Q: What surface of the target does this minibinder cover?

A: A mostly helical face of an Immunity protein 30 domain-containing protein from Paenibacillus, where acidic side chains surround exposed aromatic and other nonpolar ones. All structures and outcomes discussed here are computed rather than measured.

Q: The target sequence is: MKYEQFDKLITEMSGENASDDYWYDVGINDALMLLEQFSELDWKVLMDNIIDKSIEWQKRVVYCFGEDNDAREINIVLSLIDTTDKELFEMCIDSLRFLISDKNKDFIINNNELMEKLIVMASLDNMSGKNCREFLNKL

The 67-residue starting binder is: SNMTLPELYAYRAELKAQWNVHFAELEALEAMEQTSDVKHQIKRVLRKFNKLDDKRAEAEAQMAELQ

Modelled complex:
Amino acid sequence: MKYEQFDKLITEMSGENASDDYWYDVGINDALMLLEQFSELDWKVLMDNIIDKSIEWQKRVVYCFGEDNDAREINIVLSLIDTTDKELFEMCIDSLRFLISDKNKDFIINNNELMEKLIVMASLDNMSGKNCREFLNKL
Amino acid sequence: SNMTLPELYAYRAELKAQWNVHFAELEALEAMEQTSDVKHQIKRVLRKFNKLDDKRAEAEAQMAELQ
Repeated sequence: MKYEQFDKLITEMSGENASDDYWYDVGINDALMLLEQFSELDWKVLMDNIIDKSIEWQKRVVYCFGEDNDAREINIVLSLIDTTDKELFEMCIDSLRFLISDKNKDFIINNNELMEKLIVMASLDNMSGKNCREFLNKL
Repeated sequence: SNMTLPELYAYRAELKAQWNVHFAELEALEAMEQTSDVKHQIKRVLRKFNKLDDKRAEAEAQMAELQ
């Protein structure tokens, strides 16, 4: 399964000795190639397993999202929004900005937990707050 | 941290200069066609912003403690 190759790659890219620069410049391209080849079973296995992965593993995967596969990517991102990790939540929002459309924004609007967290973050006087305010205005 | 107050002022100015560079990058990217490469560059720049905002907040806290 392509999921097994993807899991191995993300695990290597999210380990204690992994380089952020290598991931952003090189590793991401291999990850995106594997995701393009995902069957429906691969997506199901990813969805079923992602919550049990490390925070850094989850960050790598969420960074991949926003390309072509908005329904399945949205559902995976929504499974992660209850995280207490500030950076992971910010990365979820970063990817959601490219996944939402008029056809799917109800998935966001009807998610009360996400909307409550967005409103809290939107109050911050920083870039995360600005991004959240802009995201909320597009809904 | 063992930075003096003048060193913290210089560091804050450096962080602000970096922030302004990333802000210009973000504005340029948001004006472009939103290809896969452009979307990833935006997300990478947003990560740099968040790290800088954290560093700026830490520097402000250290300066407040020394004043």

How do they meet?

A: Mainly through the binder's second helix, which holds every position changed below.

Q: Binder S36 hydrogen-bonds to target E67. Would you expect S36→Q to help the binder engage?

A: No, predicted engagement seems unaffected. Glutamine gives up that bond and only grazes target L32, suggesting the bond matters little. The starting design remains the running best.

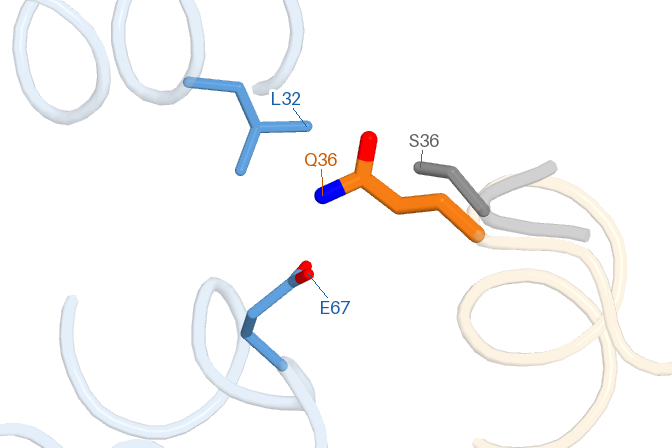
S36→Q near target L32 and E67, with the old side chain gray, the new one orange and target residues blue. Dashes in these pictures mark polar contacts in a single prediction; the text goes by what most predictions agree on, which may be fewer bonds.

Q: Binder L46 rests against target D94 and M127. Would swapping the running best for the L46→I variant improve our hit?

A: Yes, a predicted improvement, and it becomes the running best. Isoleucine keeps the D94 contact, but both it and binder F23 lose touch with target M127. The contacts don't explain the gain.

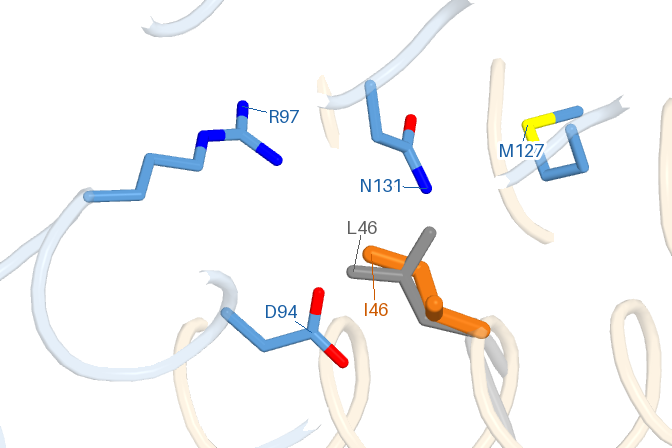
L46→I with target D94, R97, M127 and N131.

Q: Binder R44 forms salt bridges with target D21 and D25 and lies against Y24. Is R44→V an improvement or a regression?

A: A large predicted regression. The variant cannot be placed reliably on the target. Valine may be too short to reach this patch, and its branched shape is a poor fit for helices.

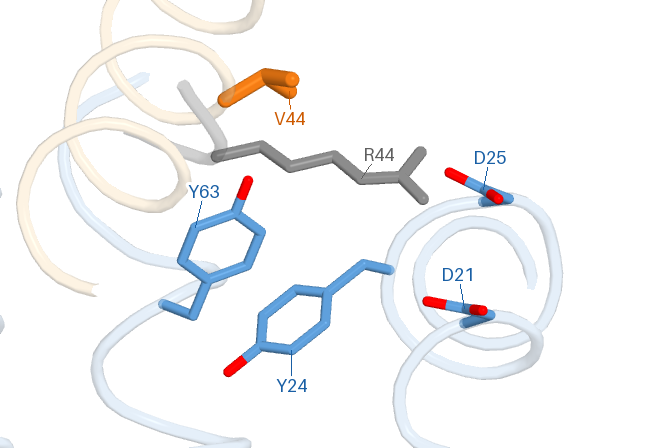
R44→V with target D21, Y24, D25 and Y63.

Q: Binder I42 touches target F98. With I42→M, would you call the result a stronger or weaker binder?

A: Much weaker, by prediction, so isoleucine stays. Methionine still touches F98, and the contacts leave so large a drop unexplained.

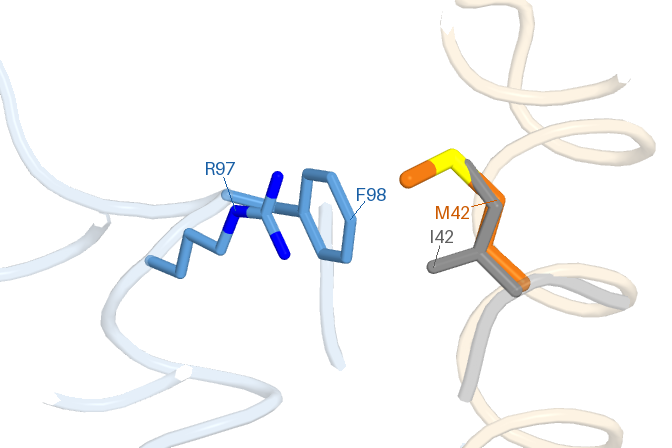
I42→M beside target R97 and F98.

Q: Binder H40 contacts target I28, L32 and Y63, with hydrogen bonds to Y63 and the C64 backbone, while binder I42 meets target F98. Is H40→L + I42→W likely to make the binder stickier?

A: Yes, it is predicted to be stickier, and both changes carry forward. Leucine keeps the packing and backbone hydrogen bond with Y63, and tryptophan spreads across target D94, R97, F98 and N131. Binder I46 gains target M127, though binder E30 and K39 lose their links to target R97 and G66, respectively. Broader packing may outweigh the lost polar contacts, but neither change can be credited alone.

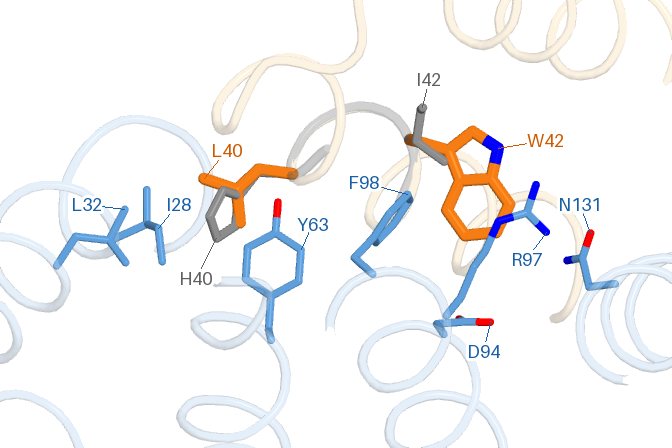
H40→L + I42→W with target I28, L32, Y63, D94, R97, F98 and N131.

Q: Binder S36 now has no consistent target contact. Is binding preserved, improved or reduced following S36→R?

A: Preserved in the prediction, and the running best stands. Arginine reaches target L32 and forms a salt bridge with target E36, perhaps too exposed to water to add much.

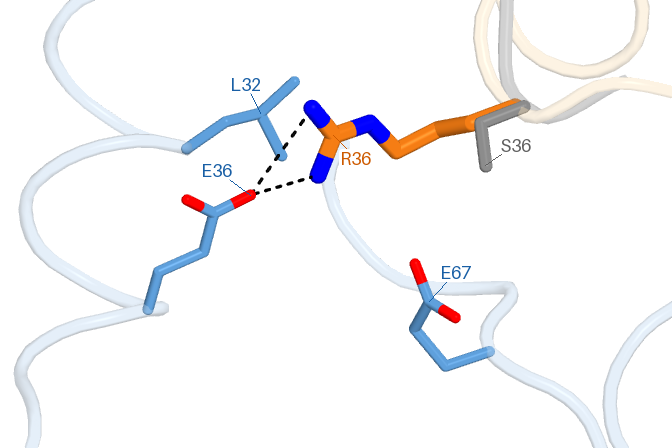
S36→R near target L32, E36 and E67.

Q: Binder Q41 only brushes target Y63. Would you expect Q41→N to help engagement?

A: No, modelled engagement seems unaffected, so glutamine stays. The shorter amide also just skims Y63, suggesting a peripheral position.

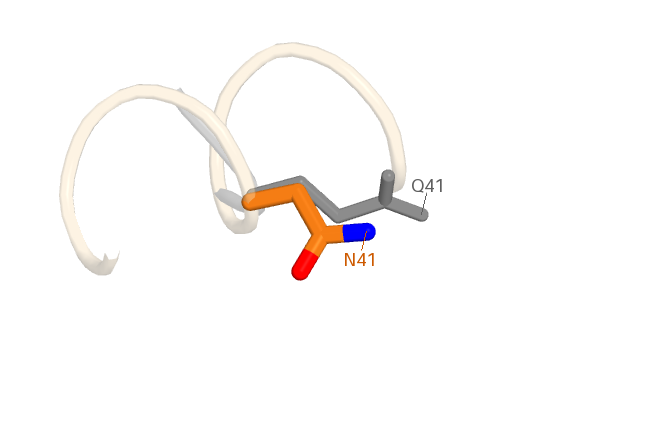
Q41→N, with no target residue close enough to be drawn.

Q: Binder F49 leans on target M127. Would moving to the F49→L variant improve our hit?

A: Yes, a computed improvement, and the new running best. Leucine still meets M127, which now touches F23 instead of L26 on the binder's first helix. A smaller nonpolar side chain may let the helices settle better around the methionine.

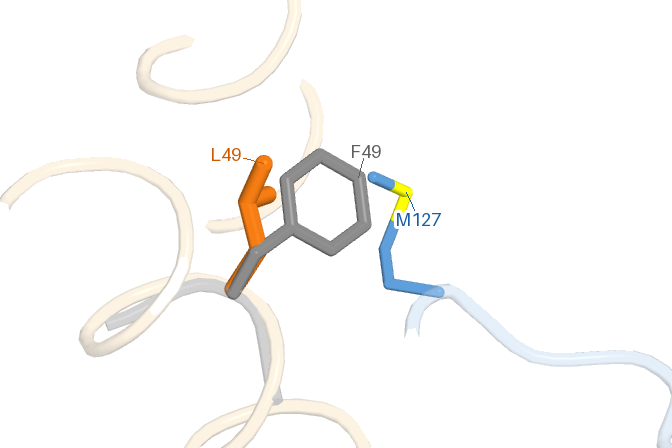
F49→L beside target M127.

Q: Binder L40 contacts target Y63, while binder R47 bridges to target E87, E90 and D94 and lies along M91. Is L40→F + R47→D an improvement or a regression?

A: A predicted regression, so neither is kept. Phenylalanine adds contacts with target I28, L32 and C64, but aspartate loses the salt bridges and scarcely reaches target Y24. Reversing the charge beside an acidic patch is a plausible cause, though the changes aren't separated.

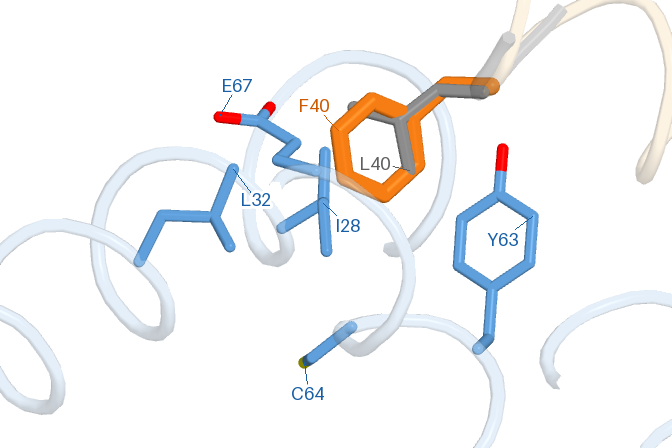
L40→F with target I28, L32, Y63, C64 and E67.

Q: Binder K39 sits against target F98. Would K39→R give a stronger or weaker binder?

A: Weaker, as modelled. Arginine keeps the F98 contact, but binder R47 trades its salt bridges to target E90 and D94 for contacts with target D20 and Y24. That rearrangement may contribute to the loss.

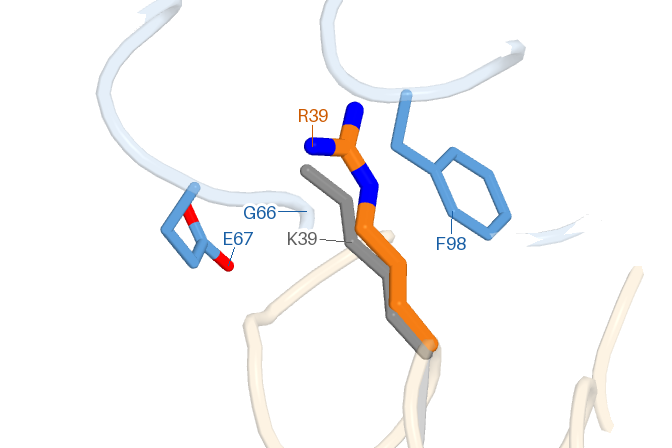
K39→R near target G66, E67 and F98.

Q: Binder W42 covers target D94, R97 and F98, and binder I46 lightly touches target D94, M127 and N131. Is restoring the starting residues, W42→I + I46→L, likely to make the binder stickier?

A: No, predicted binding is about the same, and the running best stands. Isoleucine keeps only F98, leucine rests on D94 and M127, and binder E30 regains its salt bridge with target R97. The gains and losses may cancel.

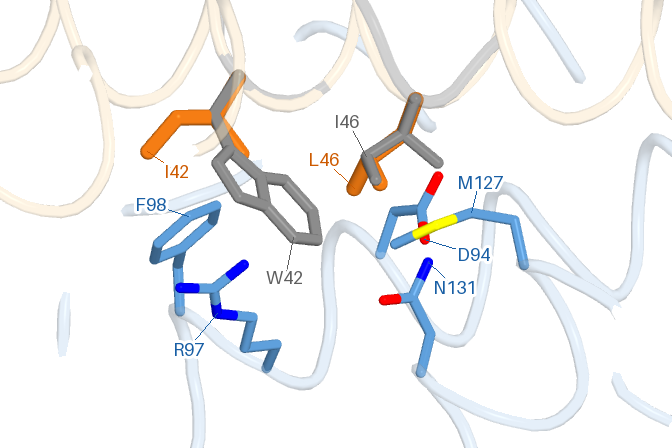
W42→I + I46→L with target D94, R97, F98, M127 and N131.

Q: Is binding preserved, improved or reduced following W42→I alone, which takes the ring off target D94, R97 and F98?

A: Preserved, by prediction, so tryptophan stays. Isoleucine touches F98, binder I46 settles against D94, and binder E30 again pairs with R97. Tryptophan seems dispensable here. That hints that H40→L mattered in the earlier pair, although binder position 49 has changed since.

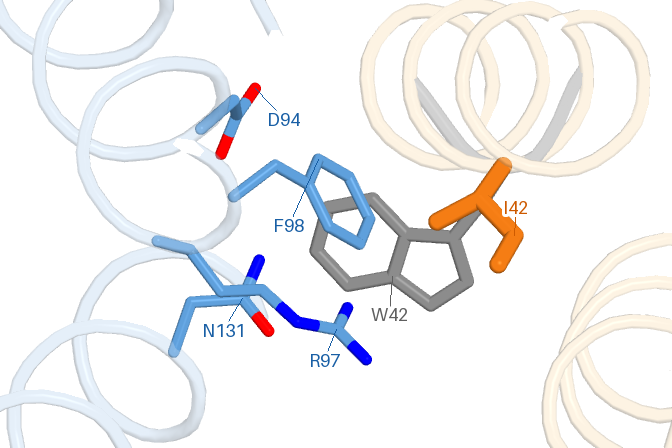
W42→I with target D94, R97, F98 and N131.

Q: Binder R44 still pairs with target D21 and D25 and touches Y24. Would you expect R44→H to help engagement?

A: No, computed engagement seems unaffected, and arginine stays. Histidine loses the salt bridges but nestles against target Y24 and Y63. Aromatic packing can apparently stand in for charge pairing, an option valine lacks.

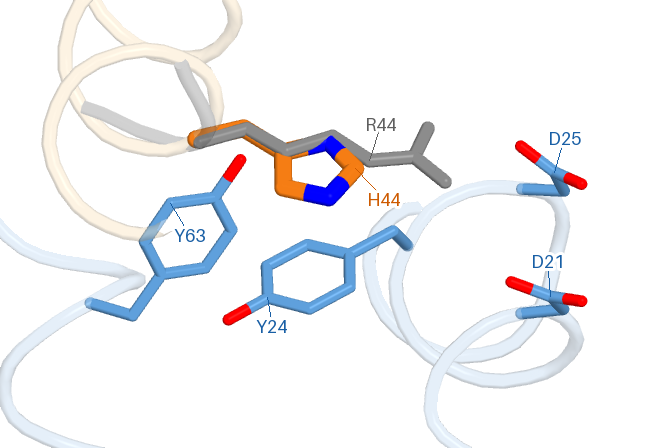
R44→H with target D21, Y24, D25 and Y63.

Q: Binder K39 touches target F98, and binder D54 forms a salt bridge with target K86. Would swapping the running best for K39→R + D54→K improve our hit?

A: No, a large predicted setback. Arginine keeps F98 and adds bonds to target D68 and the G66 backbone, but the new lysine finds no lasting partner. Binder L40 loses its hydrogen bond to target Y63, binder K43 its packing with target D94, and binder R44 its bridge to target D21. Since K39→R alone costs less, reversing the charge opposite K86 probably adds to the harm.

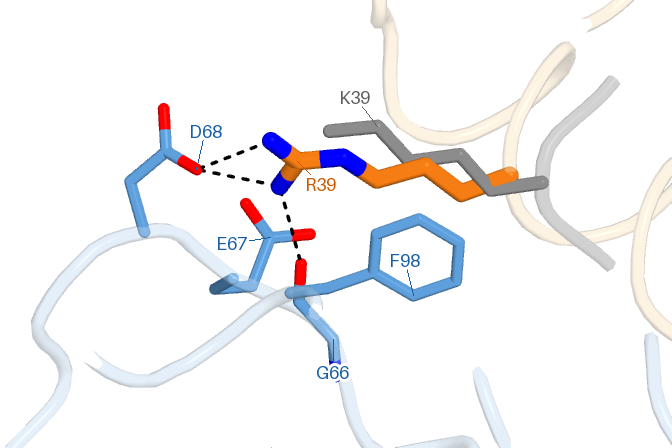
K39→R with target G66, E67, D68 and F98.

Q: Binder R44 engages target D21, Y24 and D25, and binder L49 meets target M127. Is R44→E + L49→Q an improvement or a regression?

A: A regression in predicted binding. Glutamate hydrogen-bonds to target Y63 but sits near the like charge of D25, while glutamine still touches M127. Binder R47 also loses target E87. Charge repulsion and a polar group against methionine could each contribute.

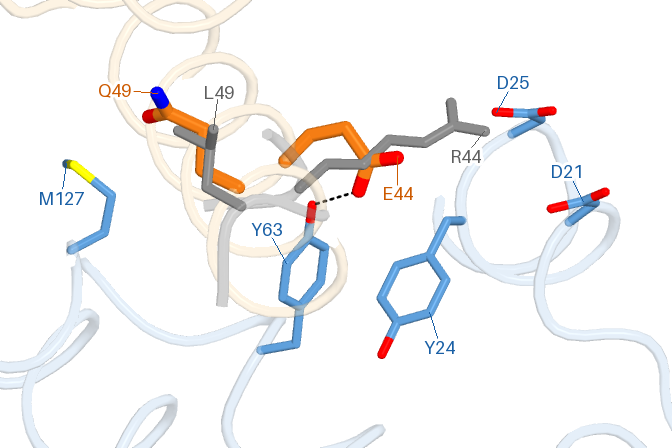
R44→E + L49→Q with target D21, Y24, D25, Y63 and M127.

Q: Binder K43 lies among target Y63, D94 and F98, hydrogen-bonding to S95 and the backbone of Y63 and F65. Would K43→V make a stronger or weaker binder?

A: Far weaker, by prediction, and no dependable bound arrangement emerges. Valine has neither lysine's reach nor its amino group, so it probably leaves that polar site unsatisfied.

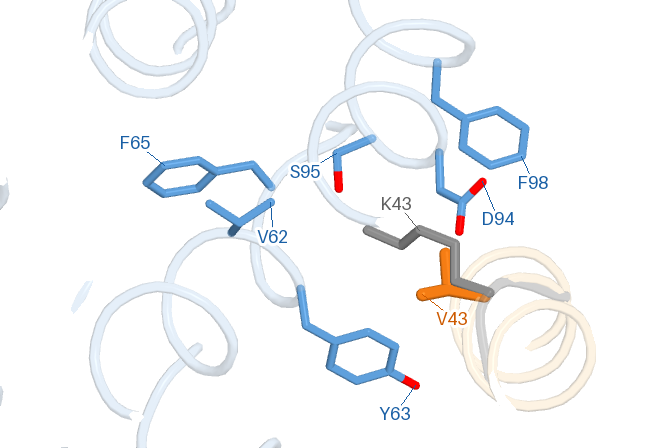
K43→V laid onto the earlier design's pose, with target V62, Y63, F65, D94, S95 and F98.

Q: In the running best, binder S36 just grazes target E67. Is S36→R likely to make this version stickier?

A: No, expected binding is unchanged, and serine stays. Arginine contacts target L32 and E67 and pairs with target E36. Again, extra contacts at this edge seem to offer little.

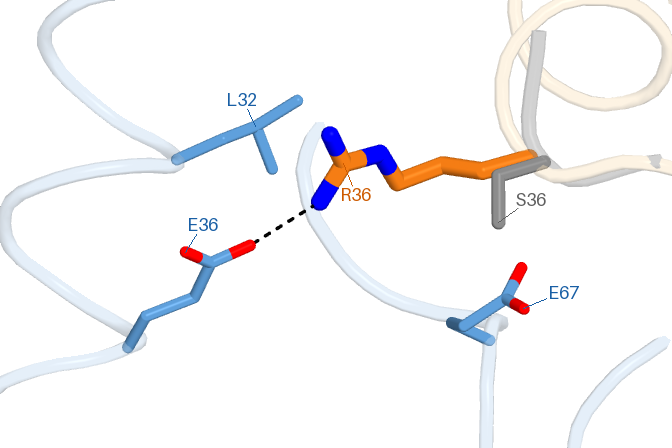
S36→R beside target L32, E36 and E67.

Q: Binder K43 holds its bonds to target Y63, F65 and S95. Is binding preserved, improved or reduced following K43→R?

A: Reduced in the prediction, so lysine stays. Arginine keeps similar packing and the bonds to F65 and S95, but bonds to the backbone of target M91 instead of Y63. Binder N50 also loses its hydrogen bond to target S128. The bulkier charged tip probably fits this site less well.

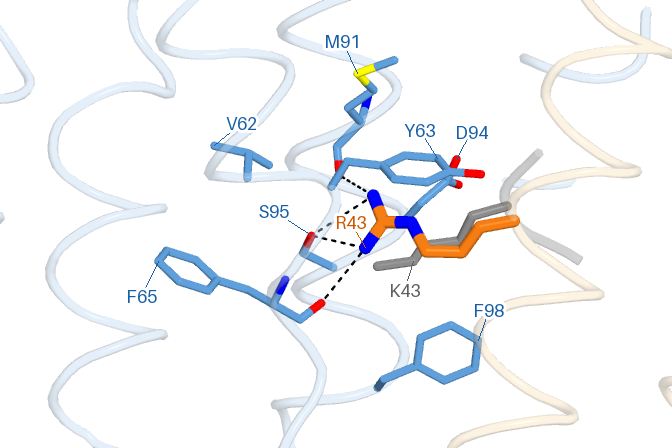
K43→R with target V62, Y63, F65, M91, D94, S95 and F98.

Q: Which design comes out best overall?

A: The one carrying H40→L + I42→W + L46→I + F49→L. It is predicted to bind far better than the start, with a confidently modelled interface.

Its sequence is: SNMTLPELYAYRAELKAQWNVHFAELEALEAMEQTSDVKLQWKRVIRKLNKLDDKRAEAEAQMAELQ

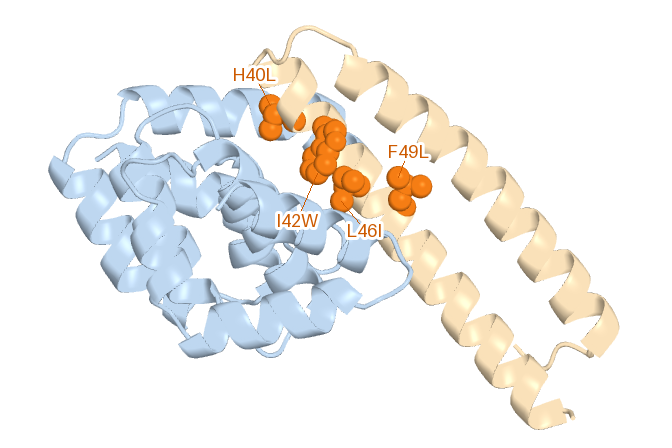
The final complex, with the target pale blue, the binder pale orange and side chains that differ from the start as orange spheres.

Q: What does this target want from a binder?

A: The predictions favor a helix with lysine at binder position 43, reaching the backbone of target Y63 and F65. Even arginine falls short there. Around it, they favor matching charges, with binder R47 facing target E87, E90 and D94, and binder D54 facing target K86, though the evidence for both comes from paired changes. Binder position 44 accepts arginine for salt bridges or histidine for aromatic packing, each reaching target Y24.

For nonpolar contacts, they favor leucine at binder position 49 against target M127, and probably leucine at 40 against target Y63. Binder position 42 takes tryptophan or isoleucine against target F98. Isoleucine at binder position 46 helps in the starting design, but leucine does about as well in a later setting. The changes at binder positions 36 and 41 make little difference.

On the binder, the predictions argue against valine at 43 or 44, methionine at 42 and arginine at 39. Less directly, they also argue against reversing the charge at 44, 47 or 54.